The target is methylated-DNA--[protein]-cysteine S-methyltransferase from Lactobacillaceae.

Target sequence: MTYYYQHLTLHHDYLIVTNDNGALAFVGSPDAGLAEAGRFGLTSLIDSALAAPAVAGVRALLTGQARRYAGALALTGTAFQQQVWAGLQQIPYGATWTYGQLATAIGRPTAVRAVATAVGKNPAMVVVPCHRVIRSDGQIGQFRGGVAMKRALLVLEAGGVSEF

Starting minibinder sequence: HYSRAEVEDLFFYLITQLNLDFDERQLERFLQDVEDRGGDVTREDLARAFQRQFPDVDFDEILDVVQAFFRFDDDFDFDFQ

The predicted pose of the binder on its target:
């Protein structure tokens, strides 16, 4: 399957990838480039303005211009992964859940290690809000884009100022 | 001896790491298989029980994931207290 991409360039550079209908398939880690997308199985990539609306949507989130992404998503994963990512989308802007609360919310309260793993495999970070899941002791936890970016997203959503 | 909750978490960890879909009957058979073995269940036994539900997956690949599960960081314990 062919995917389409453009870069979102702020303080860092982010790869934004869509399917052939412009539905968001992947949001890259800061400065990670095409190689990271390849590790998600996105190997047939074309630089195209088809991705431009997705870039604009993610830019609006990272600059605090919007609280939600209005475009379509086209996430690839197992049924369990899709459940976890759907659960992430229920966490309100500016709120956080623990990994255990997320596991409970998707009807699998015992599967906390599995949920944490699926959260880390989220292909569309920022938009599918894996940054909103933290440890029960209040510590921030892991994030594919790095702990600094996770903290910046949480600060932004709390009404603060962050750079991306 | 592994708790039922921990064995259930292991099942979902395995399908996630191995990129597998499942049905609820595979989960129930896996849980019953492990329970039927009693208190001396080894990691190899867990991998074998999983392979009975996913016979096309290589045993050594399953076992590697089982071993990784038990090396999982304590920071991800239940509810992350």
């Amino acid at each position: 399957m062919t995917y389409y991409y453009q870069h979102l360039t702020l303080h860092h550079d982010y790869l934004i990838v869509t399917n052939d209908n412009g539905a968001l398939a992947f949001v890259g880690s800061p400065d990670a480039g095409l190689a990271e997308a390849g590790r998600f199985g996105l190997t047939s990539l074309i630089d195209s303005a088809l991705a431009a609306p997705a870039v604009a949507g993610v830019r609006a989130l990272l600059t605090g211009q919007a609280r939600r992404y209005a475009g379509a998503l086209a996430l690839t994963g197992t049924a369990f992964q899709q459940q976890v990512w759907a659960g992430l989308q229920q966490i309100p802007y500016g709120a956080t859940w623990t990994y255990g609360q997320l596991a409970t919310a998707i009807g699998r309260p015992t599967a906390v290690r599995a949920v944490a793993t699926a959260v880390g495999k989220n292909p569309a970070m920022v938009v599918v809000p894996c940054h909103r899941v933290i440890r029960s002791d209040g510590q921030i936890g892991q994030f594919r884009g790095g702990v600094a970016m996770k903290r910046a997203l949480l600060v932004l959503e709390a009404g603060g100022v962050s750079e991306f | 001896h592994y708790s039922r909750a921990e064995v259930e978490d292991l099942f979902f960890y395995l399908i996630t790491q191995l990129n597998l879909d499942f049905d609820e009957r595979q989960l129930e058979r896996f849980l019953q298989d492990v329970e039927d073995r009693g208190g001396d269940v080894t990691r190899e036994d867990l991998a074998r029980a999983f392979q009975r539900q996913f016979p096309d997956v290589d045993f050594d690949e399953i076992l590697d994931v089982v071993q990784a599960f038990f090396r999982f960081d304590d920071d991800f314990d239940f509810d992350f207290q």

All structures and binding effects described here are computed predictions, not measurements.

The first variant is F76Y, at a binder loop position where phenylalanine rests against target Y99 and A116. Predicted binding is essentially unchanged, so the starting design remains the current lead. The tyrosine leaves both partners and only grazes target Q142, which suggests that the original packing contributes little.

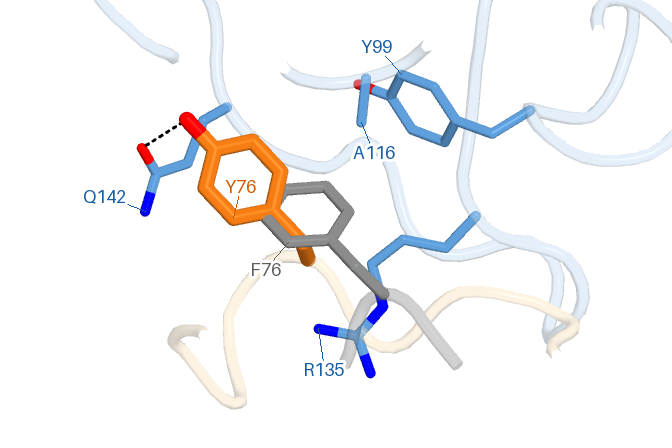
F76Y with target Y99, A116, R135 and Q142, the old side chain in gray, the new in orange and target residues in blue. The close-ups each come from a single predicted structure, whose polar contacts are dashed; some don't hold up in repeat predictions, and the text doesn't count them.

Next comes Q17D/F72M. In binder helix 1, Q17 touches target T117 and hydrogen-bonds to K121, while loop residue F72 lies against target R113. The pair is predicted to boost binding and becomes the current lead. D17 makes a backbone hydrogen bond with K121, and M72 keeps the R113 contact. Binder D9 gains a hydrogen bond to the target V112 backbone, and binder N19 gains one to target Q81. An acid near lysine is plausibly favorable, but neither mutation can be credited alone.

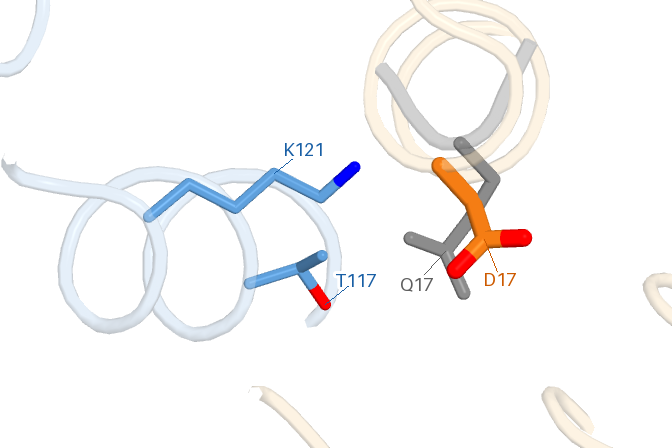
Q17D beside target T117 and K121.

F69W/D74K changes two binder neighbors of target R113: F69 in helix 4 meets it through packing and a backbone hydrogen bond, and loop residue D74 forms a salt bridge with it. This variant is a far poorer predicted binder and is dropped. W69 preserves the old contacts, but K74 puts a positive charge beside the arginine, which also trades its salt bridge with binder E6 for one with D9. Charge repulsion is a likely cause.

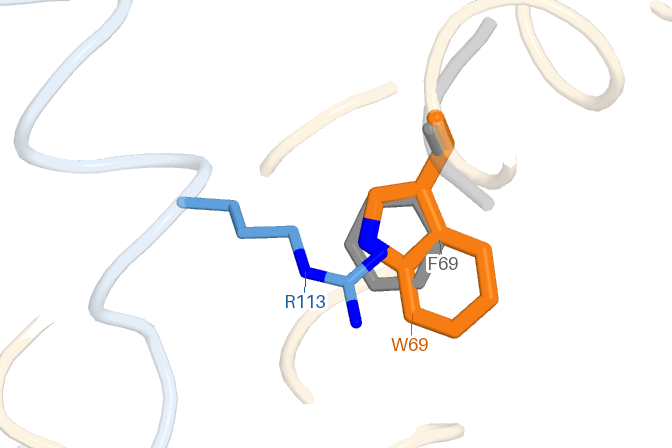
F69W next to target R113.

In L27P/F76K, both original residues are peripheral: L27 in helix 2 brushes target R108, and F76 now only skims target R135. The variant is predicted to bind worse and is set aside. Neither new residue holds a steady target contact, and binder D74 loses its salt bridge to target R113. Proline may disturb the helix, and lysine may be unwelcome near the target's arginines.

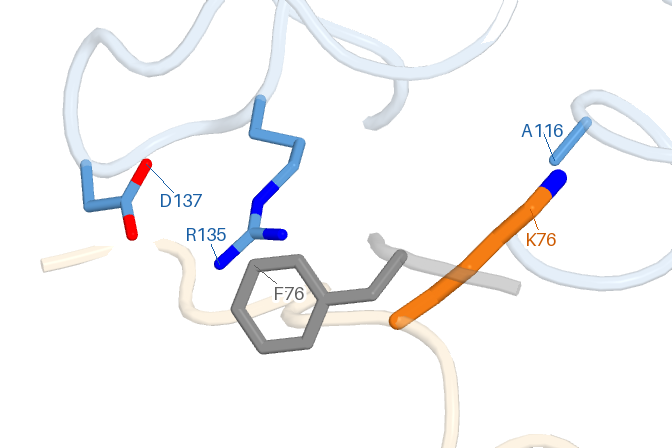
F76K with target A116, R135 and D137.

F69W/F76G revisits binder F69, which lies against target R113, and F76, at the edge of target R135. The combination is predicted to bind better, and both mutations enter the current lead. W69 retains the packing and backbone hydrogen bond with R113, while G76 lightly touches target R113 and A116. New salt bridges join binder E8 to target R108 and binder D75 to target R135, although binder E6 loses its own. Glycine may help the acidic loop settle, or the larger indole may cover the arginine better. Since tryptophan is acceptable here, suspicion for the earlier loss falls on D74K.

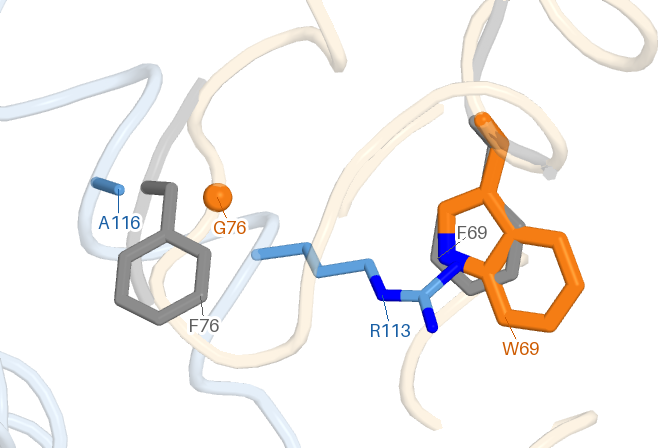
F76G and F69W with target R113 and A116, the old binder overlaid on the new pose.

Y13H/T16S alters helix 1. Binder Y13 sits against target A114 and T117; binder T16 contacts target T117 and A118 and has backbone hydrogen bonds with Q81 and K121. These mutations are predicted to diminish binding and are not kept. H13 retains its partners and adds a hydrogen bond to T117. S16 touches target F80 and keeps the Q81 bond, but lets go of T117, A118 and K121. The smaller side chains probably cover this target helix less well, despite the added hydrogen bond.

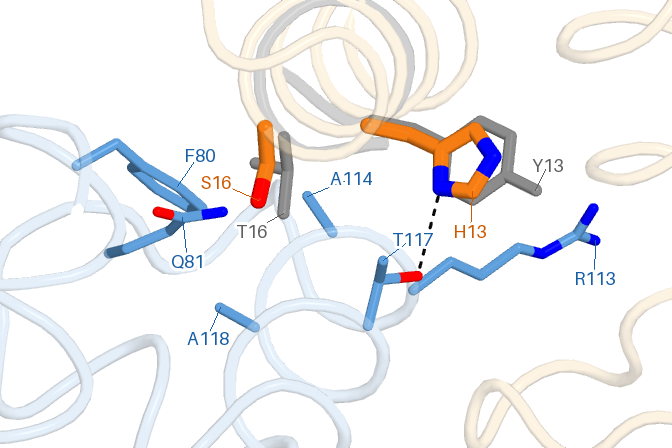
T16S and Y13H among target F80, Q81, R113, A114, T117 and A118.

F12H/L20K replaces helix 1 residue F12, nestled among target F80, R108 and A111, and loop residue L20, which grazes target T78. Predicted binding is much worse, and the current lead stands. The binder cannot be placed reliably, so there are no new contacts to interpret. One possibility is that polar histidine suits the largely nonpolar patch poorly, though the lysine may also contribute.

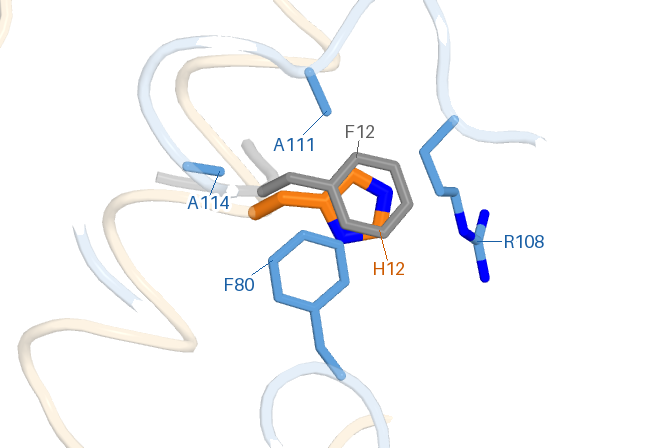
F12H with target F80, R108, A111 and A114.

D21H/D75F exchanges two loop aspartates. Binder D21 touches target T78 and hydrogen-bonds to the A79 backbone; binder D75 pairs with target R135 and hydrogen-bonds to S136. The result is a much poorer predicted binder, which is discarded. H21 keeps only glancing contacts. F75 reaches target Y99 and A116 and has a backbone hydrogen bond with S136, but its salt bridge is gone. The new hydrophobic contacts apparently cannot replace what the carboxylates supply.

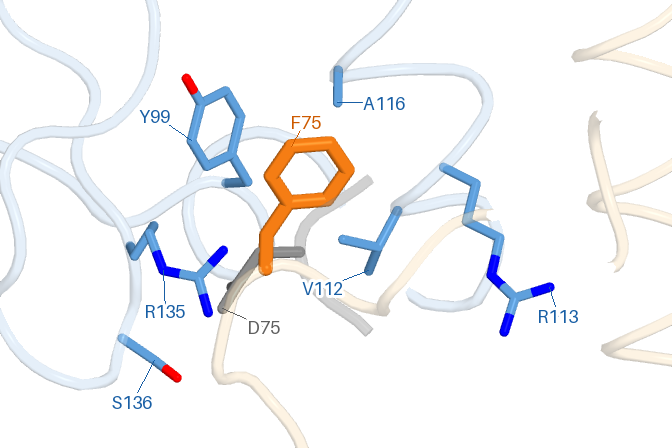
D75F among target Y99, V112, R113, A116, R135 and S136.

In F70H/D73E, the helix 4 phenylalanine only brushes target R113, whereas the loop aspartate has a backbone hydrogen bond with R113 and a salt bridge with target R135. The pair is predicted to diminish binding sharply and is left behind. H70 stays marginal, and E73 keeps the salt bridge without the backbone bond. Binder D75 also loses its bond to the target S136 backbone. The longer acid may shift the loop, or F70 may support the binder's fold, but the contacts do not fully explain so large a loss.

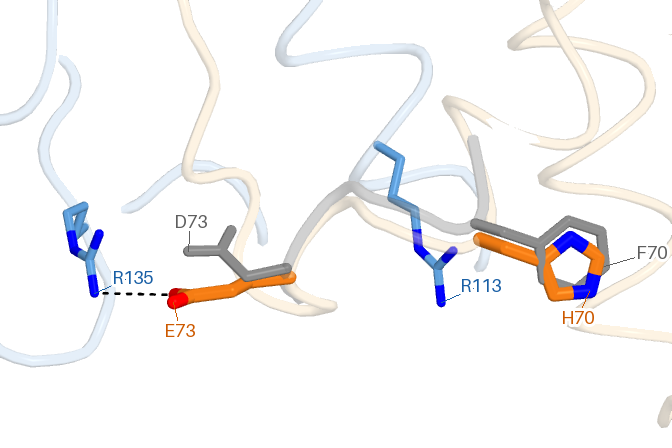
D73E and F70H near target R113 and R135.

N19I changes a binder loop residue that hydrogen-bonds to target Q81 and K121. This variant is predicted to bind worse and is not adopted. Isoleucine merely grazes target T78, and nearby backbone hydrogen bonds from binder T16 and D17 disappear too. The amide seems to organize a polar network that a hydrocarbon side chain cannot sustain.

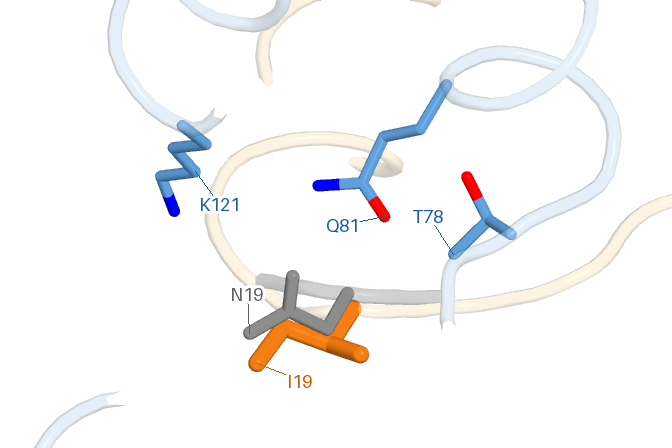
N19I with target T78, Q81 and K121.

E24A substitutes the helix 2 glutamate that forms a salt bridge with target R108. Predicted binding falls steeply, so E24 stays. Alanine has no lasting target contact. As the only mutation, it points to an important charge pair, even though binder E8 also engages R108.

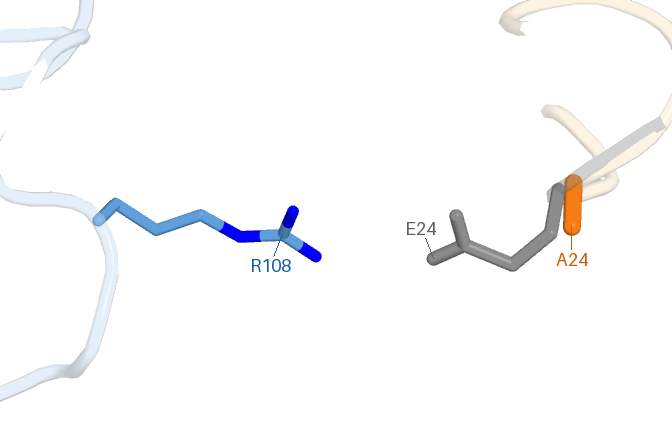
E24A and target R108.

F12L/T16S returns to helix 1, where F12 contacts target F80, R108 and A111, and T16 lies against target T117 and A118. The variant is predicted to bind about as well as the current lead, which is retained. L12 keeps F80 and R108, while S16 trades the threonine's packing for contact with F80 and a further hydrogen bond to target Q81. Both mutations could be neutral, or their effects could cancel.

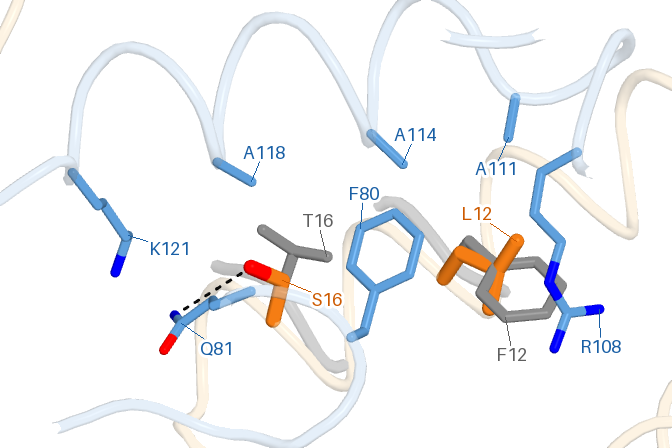
T16S and F12L among target F80, Q81, R108, A111, A118 and K121.

W69D puts an acid in helix 4 where tryptophan lies along target R113. It is predicted to bind far worse and is rejected. No trustworthy bound arrangement emerges. Although aspartate complements arginine in charge, this position probably needs a large nonpolar side chain, either to cover R113 or to stabilize the binder itself.

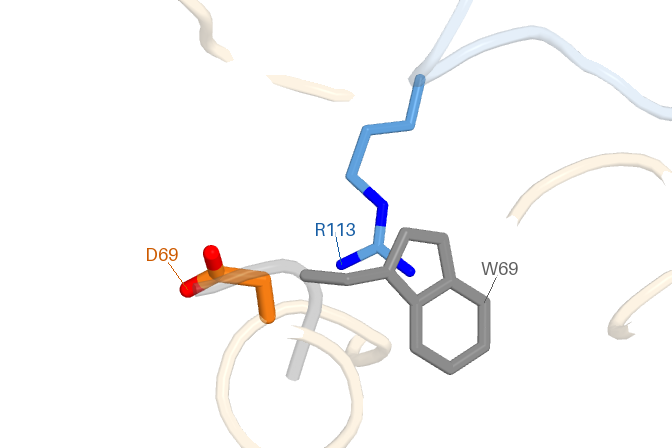
W69D with target R113.

F12L now appears alone, at the binder position facing target F80, R108 and A111. It is a better predicted binder and becomes the current lead. Leucine keeps F80 and R108, while binder I15 gains contact with target F80 and binder D77 with target Q142. A smaller, still hydrophobic residue may let helix 1 seat more closely. The comparison with F12L/T16S also implies that serine at position 16 offsets the benefit of leucine.

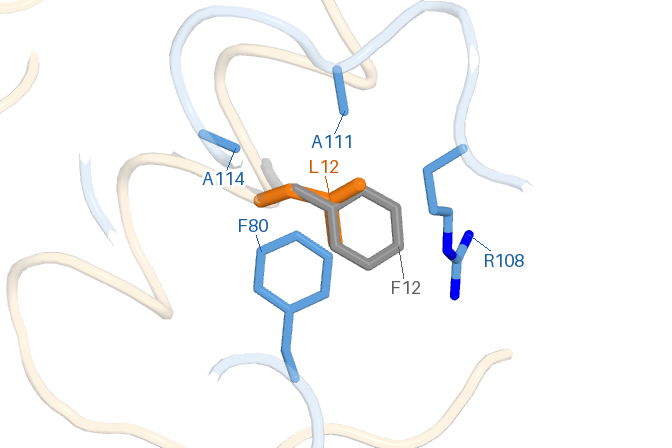
F12L beside target F80, R108, A111 and A114.

D21E/D77L involves two binder loops. D21 contacts target T78 and the A79 backbone, and D77 forms a salt bridge with target R135 and touches Q142. Predicted binding holds level, and neither mutation is carried forward. E21 reproduces the aspartate's contacts, while L77 lies against target Y99, R135, G141 and Q142. That packing may compensate for the lost salt bridge.

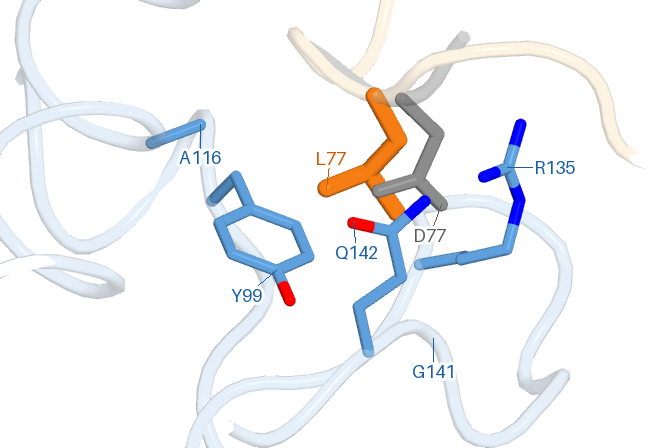
D77L among target Y99, A116, R135, G141 and Q142.

D74K, on its own, reverses the charge of a binder loop residue paired with target R113. The mutation is predicted to diminish binding and is not kept. Lysine loses the salt bridge and only skims target V112 and S136. This supports the inference that the charge reversal contributes to the loss with F69W/D74K.

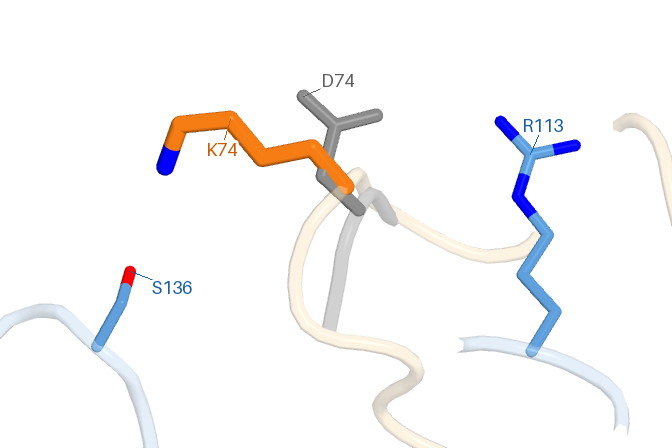
D74K near target R113 and S136.

The best design overall carries F12L/Q17D/F69W/F72M/F76G. It is predicted to bind far better than the start, with a confidently modelled interface.

Final sequence: HYSRAEVEDLFLYLITDLNLDFDERQLERFLQDVEDRGGDVTREDLARAFQRQFPDVDFDEILDVVQAWFRMDDDGDFDFQ

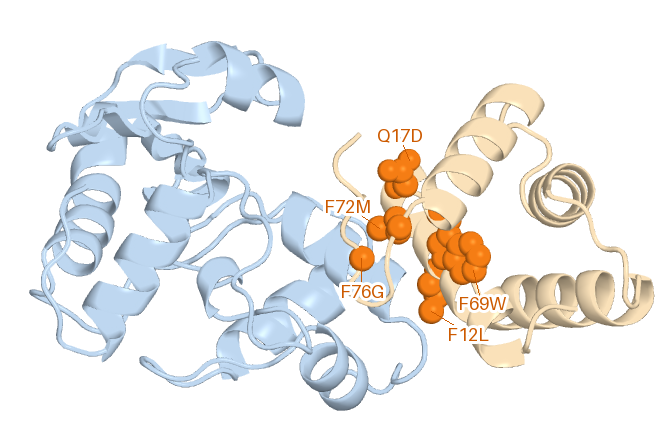
The whole final complex, with the target in pale blue, the binder in pale orange and side chains that differ from the start as orange spheres.

The predictions favor a binder that combines hydrophobic packing with acids placed around the target's arginines. Binder E8 and E24 pair with target R108, binder D74 with target R113, and binder D73, D75 and D77 with target R135. Single mutations support E24 and D74 most directly, whereas D77 appears replaceable by leucine. Binder position 69 favors an aromatic residue against R113 over another acid.

Along binder helix 1, the favored residues are leucine at 12 against target F80 and R108, threonine at 16 against target T117 and A118, and, less certainly, tyrosine at 13. Binder D9 hydrogen-bonds to the target backbone from V112 to A114, though no variant tests it. Just past the helix, the predictions favor asparagine at 19 for target Q81 and K121, and either acid at 21 for the target A79 backbone. Position 76 needs no aromatic ring and accommodates glycine.

The changes to avoid are a positive charge beside target R113, removal of the acid at binder position 24, and a hydrophobic replacement for the amide at 19. Evidence from paired mutations also argues for caution with histidine in place of the binder's aromatic residues, proline in helix 2, and changes to binder D73 or D75.